# Mutating a nanobody against the CheW-like domain of CheA

The surface covered by this nanobody lies on the CheW-like domain of the chemotaxis protein CheA from Listeria innocua serovar 6a. A short helix bearing a cysteine and a phenylalanine leads into a loop with a histidine and a proline, and neighbouring strands carry both acidic and basic side chains.

The target sequence: IIQSMLVATSERRYAVPLANVAEAITINPADIQHVHGKDLINYRETIIEVLDLGECFHETPLTDTDELLLLVVKNAKRTFGLIIKDIIGQREIVLKTLGGFFSESQIAFSGATILGDGRVVLILNLETF

The starting nanobody: QGQLVESGGGLVQPGGSLRLSCADAGDIFRGYALAWYRQAPGKERELVARINIAGSAEYADFVKGRFTISRDNAKSTLYLQMNSLKPEDTAMYYCARVRLRRYGADYWGQGTRVTVSA

Co-folded model of the target and the binder:
């Protein structure tokens, strides 16, 4: 059982383990700098990379916003930001293995949960990022 | 030098197979969708296949099940398995990083040549 944050992109919802979440903040798109193939922002006097979570999965990107919601997250290698559309809520989940998942260290999902409406939501493996 | 480096091209007979690889020398693949493009002499560069971070792939209609795109996120490497090759597959093949906000690819490799002839 783990605590997770349910977030939305333009097309889907994903679960992010709360242990990986540092905070959620609002940023100005104009503060993002493109340097050496990475999108970077100053966060608490450090430089972190930002990724659009929907873009990682080929979703339609967020458009025409004056502000972006950034979920600041950590994995074993780094702190980075995930641009998301919305935070839906916090949810306790039972982590279930998805048969064969643990045989591949590069898998983008660490598990799945089933919402009250029967919809399956995938839990992000932030070590892939 | 280049941030993306393709390899695995060469000369092959019709019906043959090749496996292309793309190394991420610039460490720019992490978190992004990736693609293979090709350009035959005198023609415009065209998409062959695209793959997201989870391994979900999309293919151009001309592939017709002959090619398979894949990625190894741990090694930061992109692959294209090409089977049942035809002379019309002769082209320079490029790997690319895909940005939807920038209308497709924003970084390219130098390409690897594939020639299919008897």
């Amino acid at each position: 059982i783990i605590q997770s944050m349910l977030v939305a992109t333009s097309e889907r919802r994903y679960a992010v383990p709360l242990a990986n979440v540092a905070e959620a903040i609002t940023i100005n798109p104009a503060d993002i700098q493109h340097v050496h193939g990475k999108d970077l922002i100053n966060y608490r006097e450090t430089i972190i990379e930002v990724l659009d979570l929907g873009e990682c999965f080929h979703e339609t990107p967020l458009t025409d916003t004056d502000e972006l919601l950034l979920l600041v997250v950590k994995n074993a290698k780094r702190t980075f930001g995930l641009i998301i559309k919305d935070i839906i809520g916090q949810r306790e989940i039972v982590l279930k293995t998805l048969g064969g998942f643990f045989s591949e260290s590069q898998i983008a999902f660490s598990g799945a949960t089933i919402l009250g409406d029967g919809r399956v939501v995938l839990i992000l493996n932030l070590e892939t990022f | 030098q280049g941030q993306l480096v393709e390899s695995g091209g060469g000369l092959v007979q019709p019906g043959g197979s090749l496996r292309l690889s793309c190394a991420d020398a610039g460490d720019i693949f992490r978190g992004y969708a990736l693609a293979w493009y090709r350009q035959a002499p005198g023609k415009e560069r065209e998409l062959v296949a695209r793959i997201n971070i989870a391994g979900s792939a999309e293919y151009a209609d001309f592939v017709k099940g002959r090619f398979t795109i894949s990625r190894d996120n741990a090694k930061s490497t992109l692959y294209l398995q090409m089977n049942s090759l035809k002379p019309e597959d002769t082209a320079m093949y490029y790997c690319a990083r895909v940005r939807l906000r920038r209308y497709g690819a924003d970084y390219w490799g130098q390409g690897t040549r594939v020639t299919v002839s008897a």

Every structure and every verdict on binding here was predicted by computation, and none was measured. Residues are numbered sequentially along each chain, without an antibody numbering scheme. Each design was made from, and compared with, the parent sequence, meaning the best one found up to that point.

## Design 1: R102G

The mutation R102G, in the binder's CDR3, was predicted to be deleterious. Arg102 had rested against the target's His34, hydrogen-bonded to it and formed a salt bridge with target Asp39. With glycine, the binder could not be placed reliably, so no new contacts could be read. The arginine's contacts need not have been the cause, since glycine also frees the backbone and may have loosened the loop at this point.

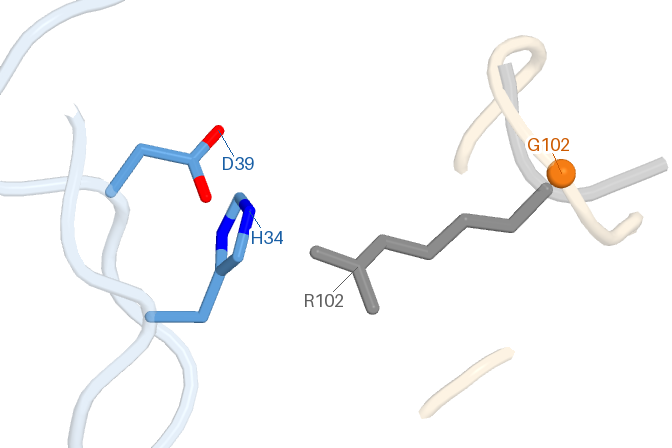
R102G beside target His34 and Asp39, with the old side chain in gray, the new residue in orange and target residues in blue. These views use one predicted model apiece and draw its polar contacts as dashes; a bond that most other predictions lack is treated as absent in the text.

## Design 2: R50W, R99N, L100H and Y107S

Combining R50W in CDR2 with R99N, L100H and Y107S in CDR3 brought a large predicted loss. In the parent sequence, Arg50 lay against target His58, and Arg99 formed salt bridges with target Asp39 and Glu55. Binder Leu100 nestled against target His58 and Pro61, while Tyr107 hydrogen-bonded to the backbone of target Gly37. The mutant had no dependable pose. Disturbing charge pairing and packing together was probably too much, although no single mutation could be blamed.

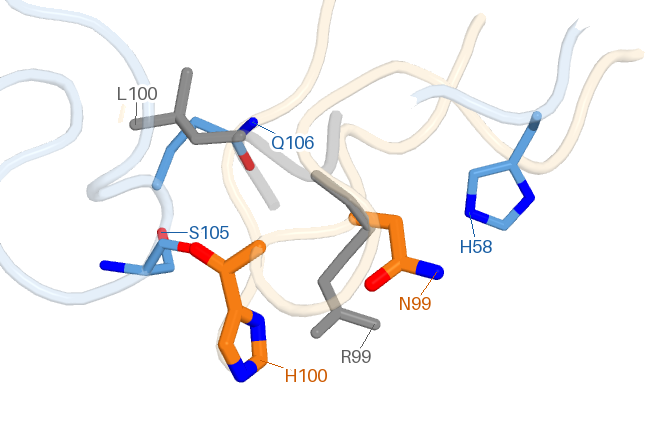
L100H and R99N with target His58, Ser105 and Gln106, the old binder superimposed on the new pose.

## Design 3: R30D

With R30D in CDR1, the nanobody was far less likely to bind, by the model. Arg30 had leaned on target Phe129 while lying near the like charge of target Lys77, so an acid might have seemed a better match. Yet the predicted placement became uncertain. Arginine's long hydrocarbon stem may suit the aromatic neighbour in a way that a short carboxylate side chain cannot.

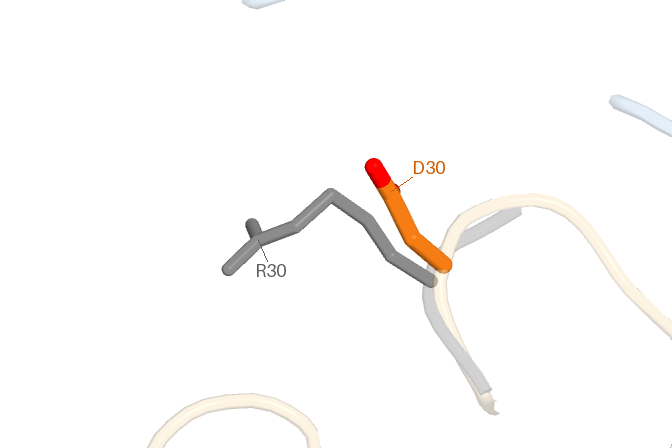
R30D, with the old binder overlaid on the new pose and no target residue near enough to draw.

## Design 4: R102Y

R102Y was predicted to be neutral. Tyr102 made no lasting contact with the target, giving up the arginine's links to target His34 and Asp39. Elsewhere, binder Tyr107 gained a hydrogen bond to that histidine, binder Asp72 and Ile53 reached target Gln106 and Ala108 respectively, and binder Ala33 left target His58. The salt bridge from position 102 thus appeared dispensable when a bulky residue took over. The starting nanobody remained the parent sequence.

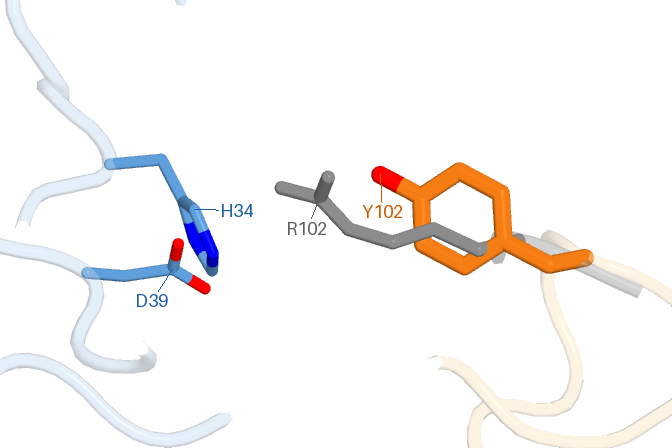
R102Y with target His34 and Asp39.

## Design 5: A33P, N52D, E58D and R102Y

The design carrying A33P, N52D, E58D and R102Y ranked better. In CDR1, Ala33 had touched only target His58, whereas Pro33 also met target Glu55 and Cys56 on the helix. In CDR2, the binder's new Asp52 lacked the asparagine's hydrogen bond to the backbone of target Phe57, but lay against that residue and the adjacent His58. Binder Asp58 just grazed the same histidine, and Tyr102 again found no steady partner. The credit could not be divided from this design alone, and all four mutations passed into the new parent sequence.

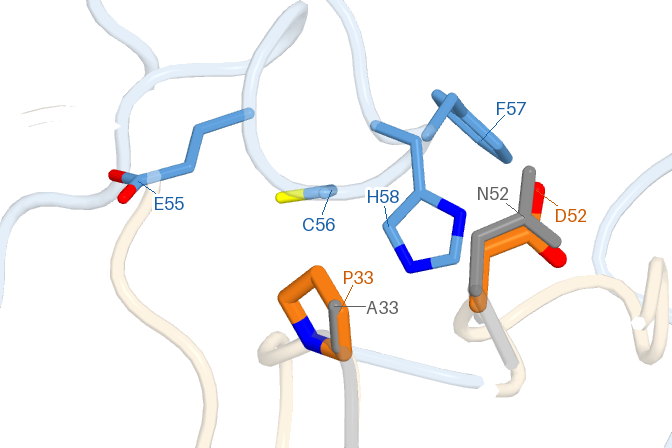
N52D and A33P with target Glu55, Cys56, Phe57 and His58.

## Design 6: P33A

The reversion P33A gave a predicted loss. Alanine kept the contact with target His58 but fell short of Glu55 and Cys56. New hydrogen bonds, from binder Arg30 to the target's C-terminal backbone and from binder Arg50 to target His58, did not compensate. This isolated proline as useful to the parent sequence, perhaps because a somewhat larger nonpolar residue filled the space beside the histidine more fully.

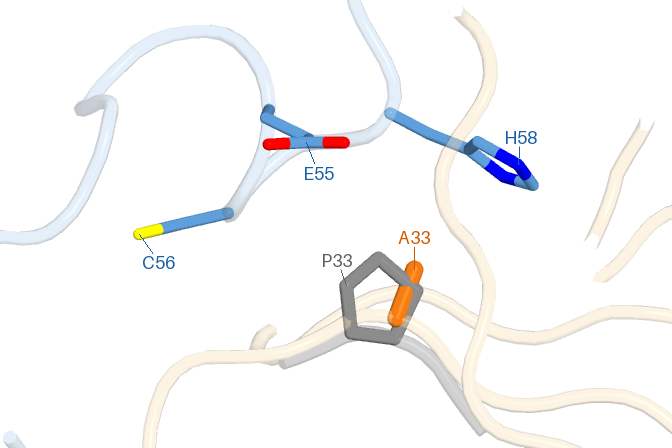
P33A with target Glu55, Cys56 and His58.

## Design 7: S56Y

S56Y, in CDR2, ranked slightly worse. Serine had only brushed target His58, and the much larger tyrosine added just a glancing contact with target Phe109. Although some contacts formed elsewhere, binder Ile53 lost its main-chain hydrogen bond with target Cys56. The ring may have nudged CDR2 while burying little of its own surface.

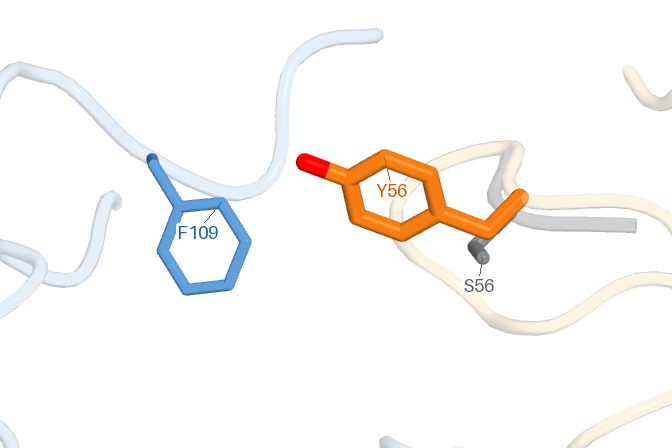
S56Y with target Phe109.

## Design 8: R97S

The CDR3 mutation R97S left the ranking essentially unchanged. Arg97 had lain against target Gly37 and hydrogen-bonded to its backbone, while serine made no consistent contact. CDR1 shifted its hold: binder Gly26 bonded to target Lys38 as binder Asp27 lost its salt bridge there, and binder Tyr32 bonded to the backbone of target Asp52. Such gains may have offset the losses, which included the main-chain bond of binder Ile53. The mutation was not kept.

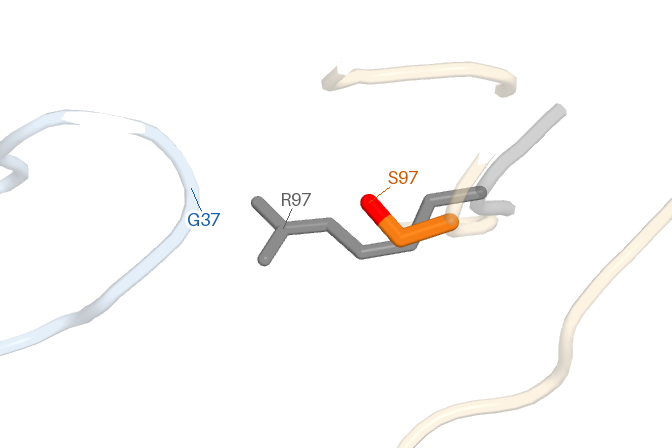
R97S with target Gly37.

## Design 9: P33D

P33D was predicted to be strongly deleterious. Proline had fitted against target Glu55, Cys56 and His58, but with aspartate no trustworthy arrangement emerged. A likely explanation is that a carboxylate here would be partly stripped of water and repelled by the target's Glu55.

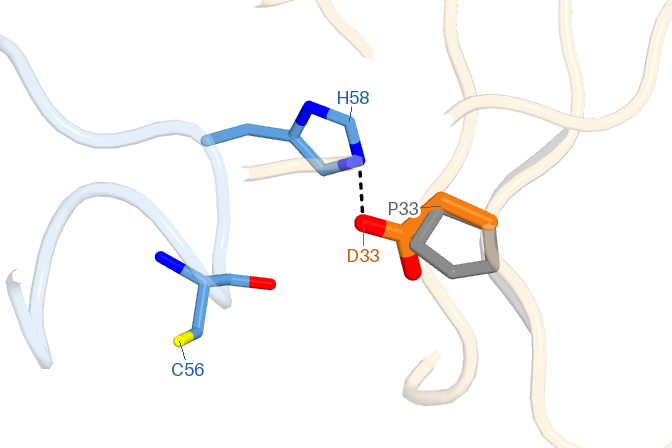
P33D with target Cys56 and His58, the old binder superimposed on the new pose.

## Design 10: Y32R

By the model, Y32R in CDR1 made the nanobody less likely to bind. Tyr32 had rested on target Leu51. Arginine preserved that contact and added salt bridges to target Asp39 and Glu49, plus a hydrogen bond to the backbone of target Val50. However, binder Asp27, Pro33 and Leu100 parted from target Lys38, Glu55 and His58, respectively. Surface salt bridges often yield little once desolvation is paid for, and an aromatic ring may have seated the loops better.

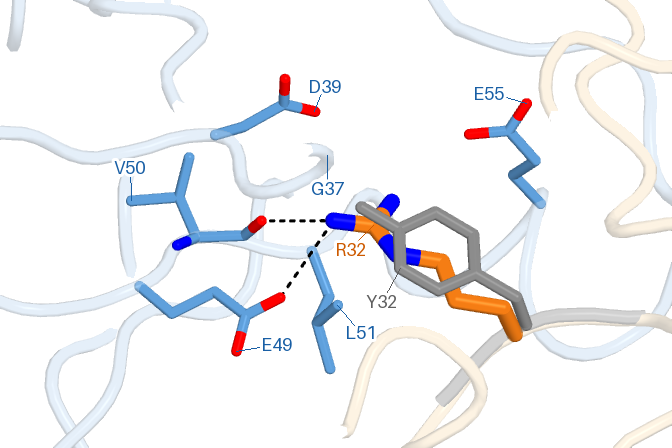
Y32R with target Gly37, Asp39, Glu49, Val50, Leu51 and Glu55.

## Design 11: P33S, S56D, R99V and L100R

Together, P33S, S56D, R99V and L100R ranked worse. Binder Ser33 hydrogen-bonded to target His58 but no longer reached the helix, and binder Asp56 had no steady partner. Val99 forfeited the salt bridges to target Asp39 and Glu55. Arg100 retained the leucine's contacts, bonded to the backbone of target His58 and extended to target Glu59. Lost charge pairing at binder position 99 and reduced nonpolar bulk at 33 were plausible causes, but neither was isolated.

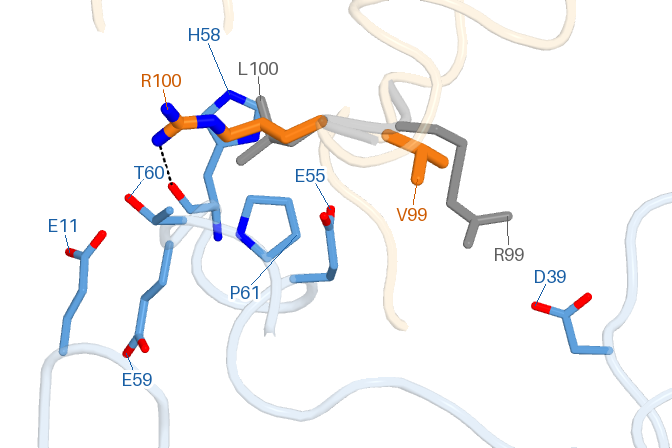
L100R and R99V with target residues including Asp39, Glu55, His58, Glu59 and Pro61.

## Design 12: Y103G

Y103G, in CDR3, produced a predicted gain. Neither tyrosine nor glycine made steady contact with the target, so direct contacts did not explain it. Binder Tyr102 now settled against target His34, and binder Ile53 reached target Thr128, suggesting that removing the ring let the binder adjust its fit. Gly103 joined the parent sequence.

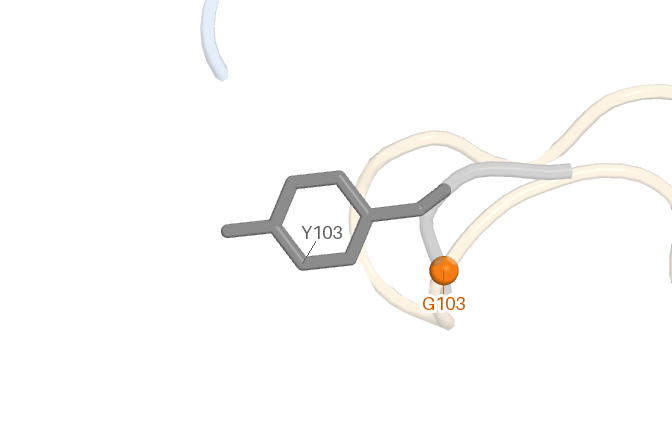
Y103G, with no target residue close enough to be shown.

## Design 13: Y32N

Y32N was predicted to be deleterious. Where tyrosine had packed against target Leu51, asparagine only skimmed that residue and target Glu49. Binder Pro33 and Arg99 also lost packing against target Glu55, and new contacts, such as binder Gln3 with target His36, did not make up the difference. As with arginine, the result suggested a preference for the aromatic ring, and tyrosine stayed.

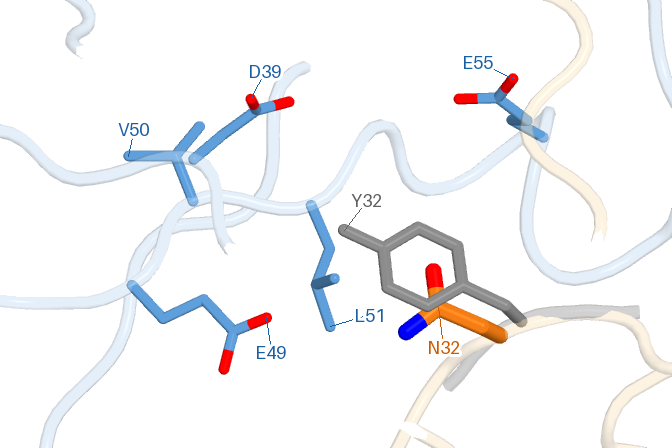
Y32N with target Asp39, Glu49, Val50, Leu51 and Glu55.

## Design 14: P33V

With P33V, the nanobody was more likely to bind, by the model. Valine touched only target His58, dropping proline's contacts with target Glu55 and Cys56, and binder Tyr102 withdrew from target His34. The contacts did not account for the gain, especially as alanine had the same partner and ranked below proline. Valine's branched, nonpolar side chain may have filled the space better than alanine without proline's backbone constraint. The mutation was retained.

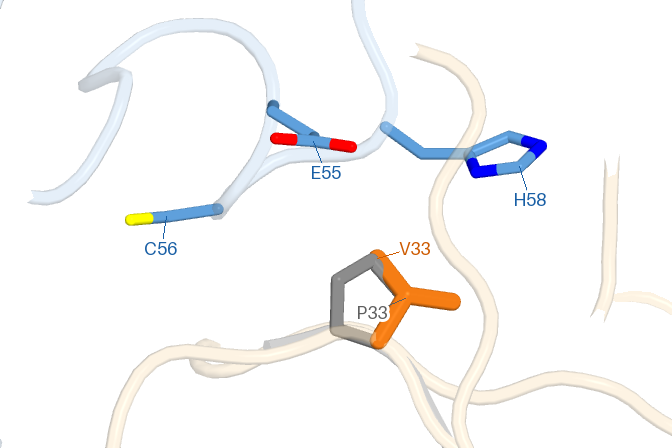
P33V with target Glu55, Cys56 and His58.

## A33V, N52D, E58D, R102Y and Y103G together

Design 14 was the best overall. It carried these five mutations relative to the starting nanobody, ranked far better than it and had a confidently predicted interface.

Its sequence: QGQLVESGGGLVQPGGSLRLSCADAGDIFRGYVLAWYRQAPGKERELVARIDIAGSADYADFVKGRFTISRDNAKSTLYLQMNSLKPEDTAMYYCARVRLRYGGADYWGQGTRVTVSA

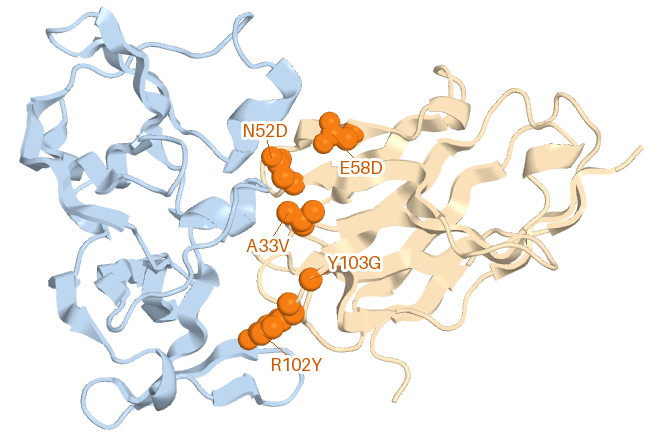
The whole final complex, with the target in pale blue, the binder in pale orange and side chains that differ from the start as orange spheres.

## What this target wants from a binder

The predictions favored largely nonpolar packing around target Cys56, Phe57 and His58. Binder Ile53 and Ala54 covered the phenylalanine, while binder Val33, Arg50 and Leu100 surrounded the histidine. Beside this patch, binder Arg99 paired with target Asp39 and Glu55, Arg101 with target Asp52, and Asp27 with target Lys38, and Tyr107 held the backbone of target Gly37. Most of these roles rested on modelled contacts rather than individual mutations.

Among binder positions tested singly, the predictions favored a compact nonpolar residue at 33, with valine ahead of proline and proline ahead of alanine. They also preferred tyrosine at 32, arginine over aspartate at 30, and glycine at 103. Position 102 accepted arginine or tyrosine, and 97 tolerated serine.

They disfavored aspartate at binder positions 30 and 33, arginine or asparagine at 32, glycine at 102 and, mildly, tyrosine at 56. Added salt bridges and hydrogen bonds were, by themselves, a poor guide to predicted binding.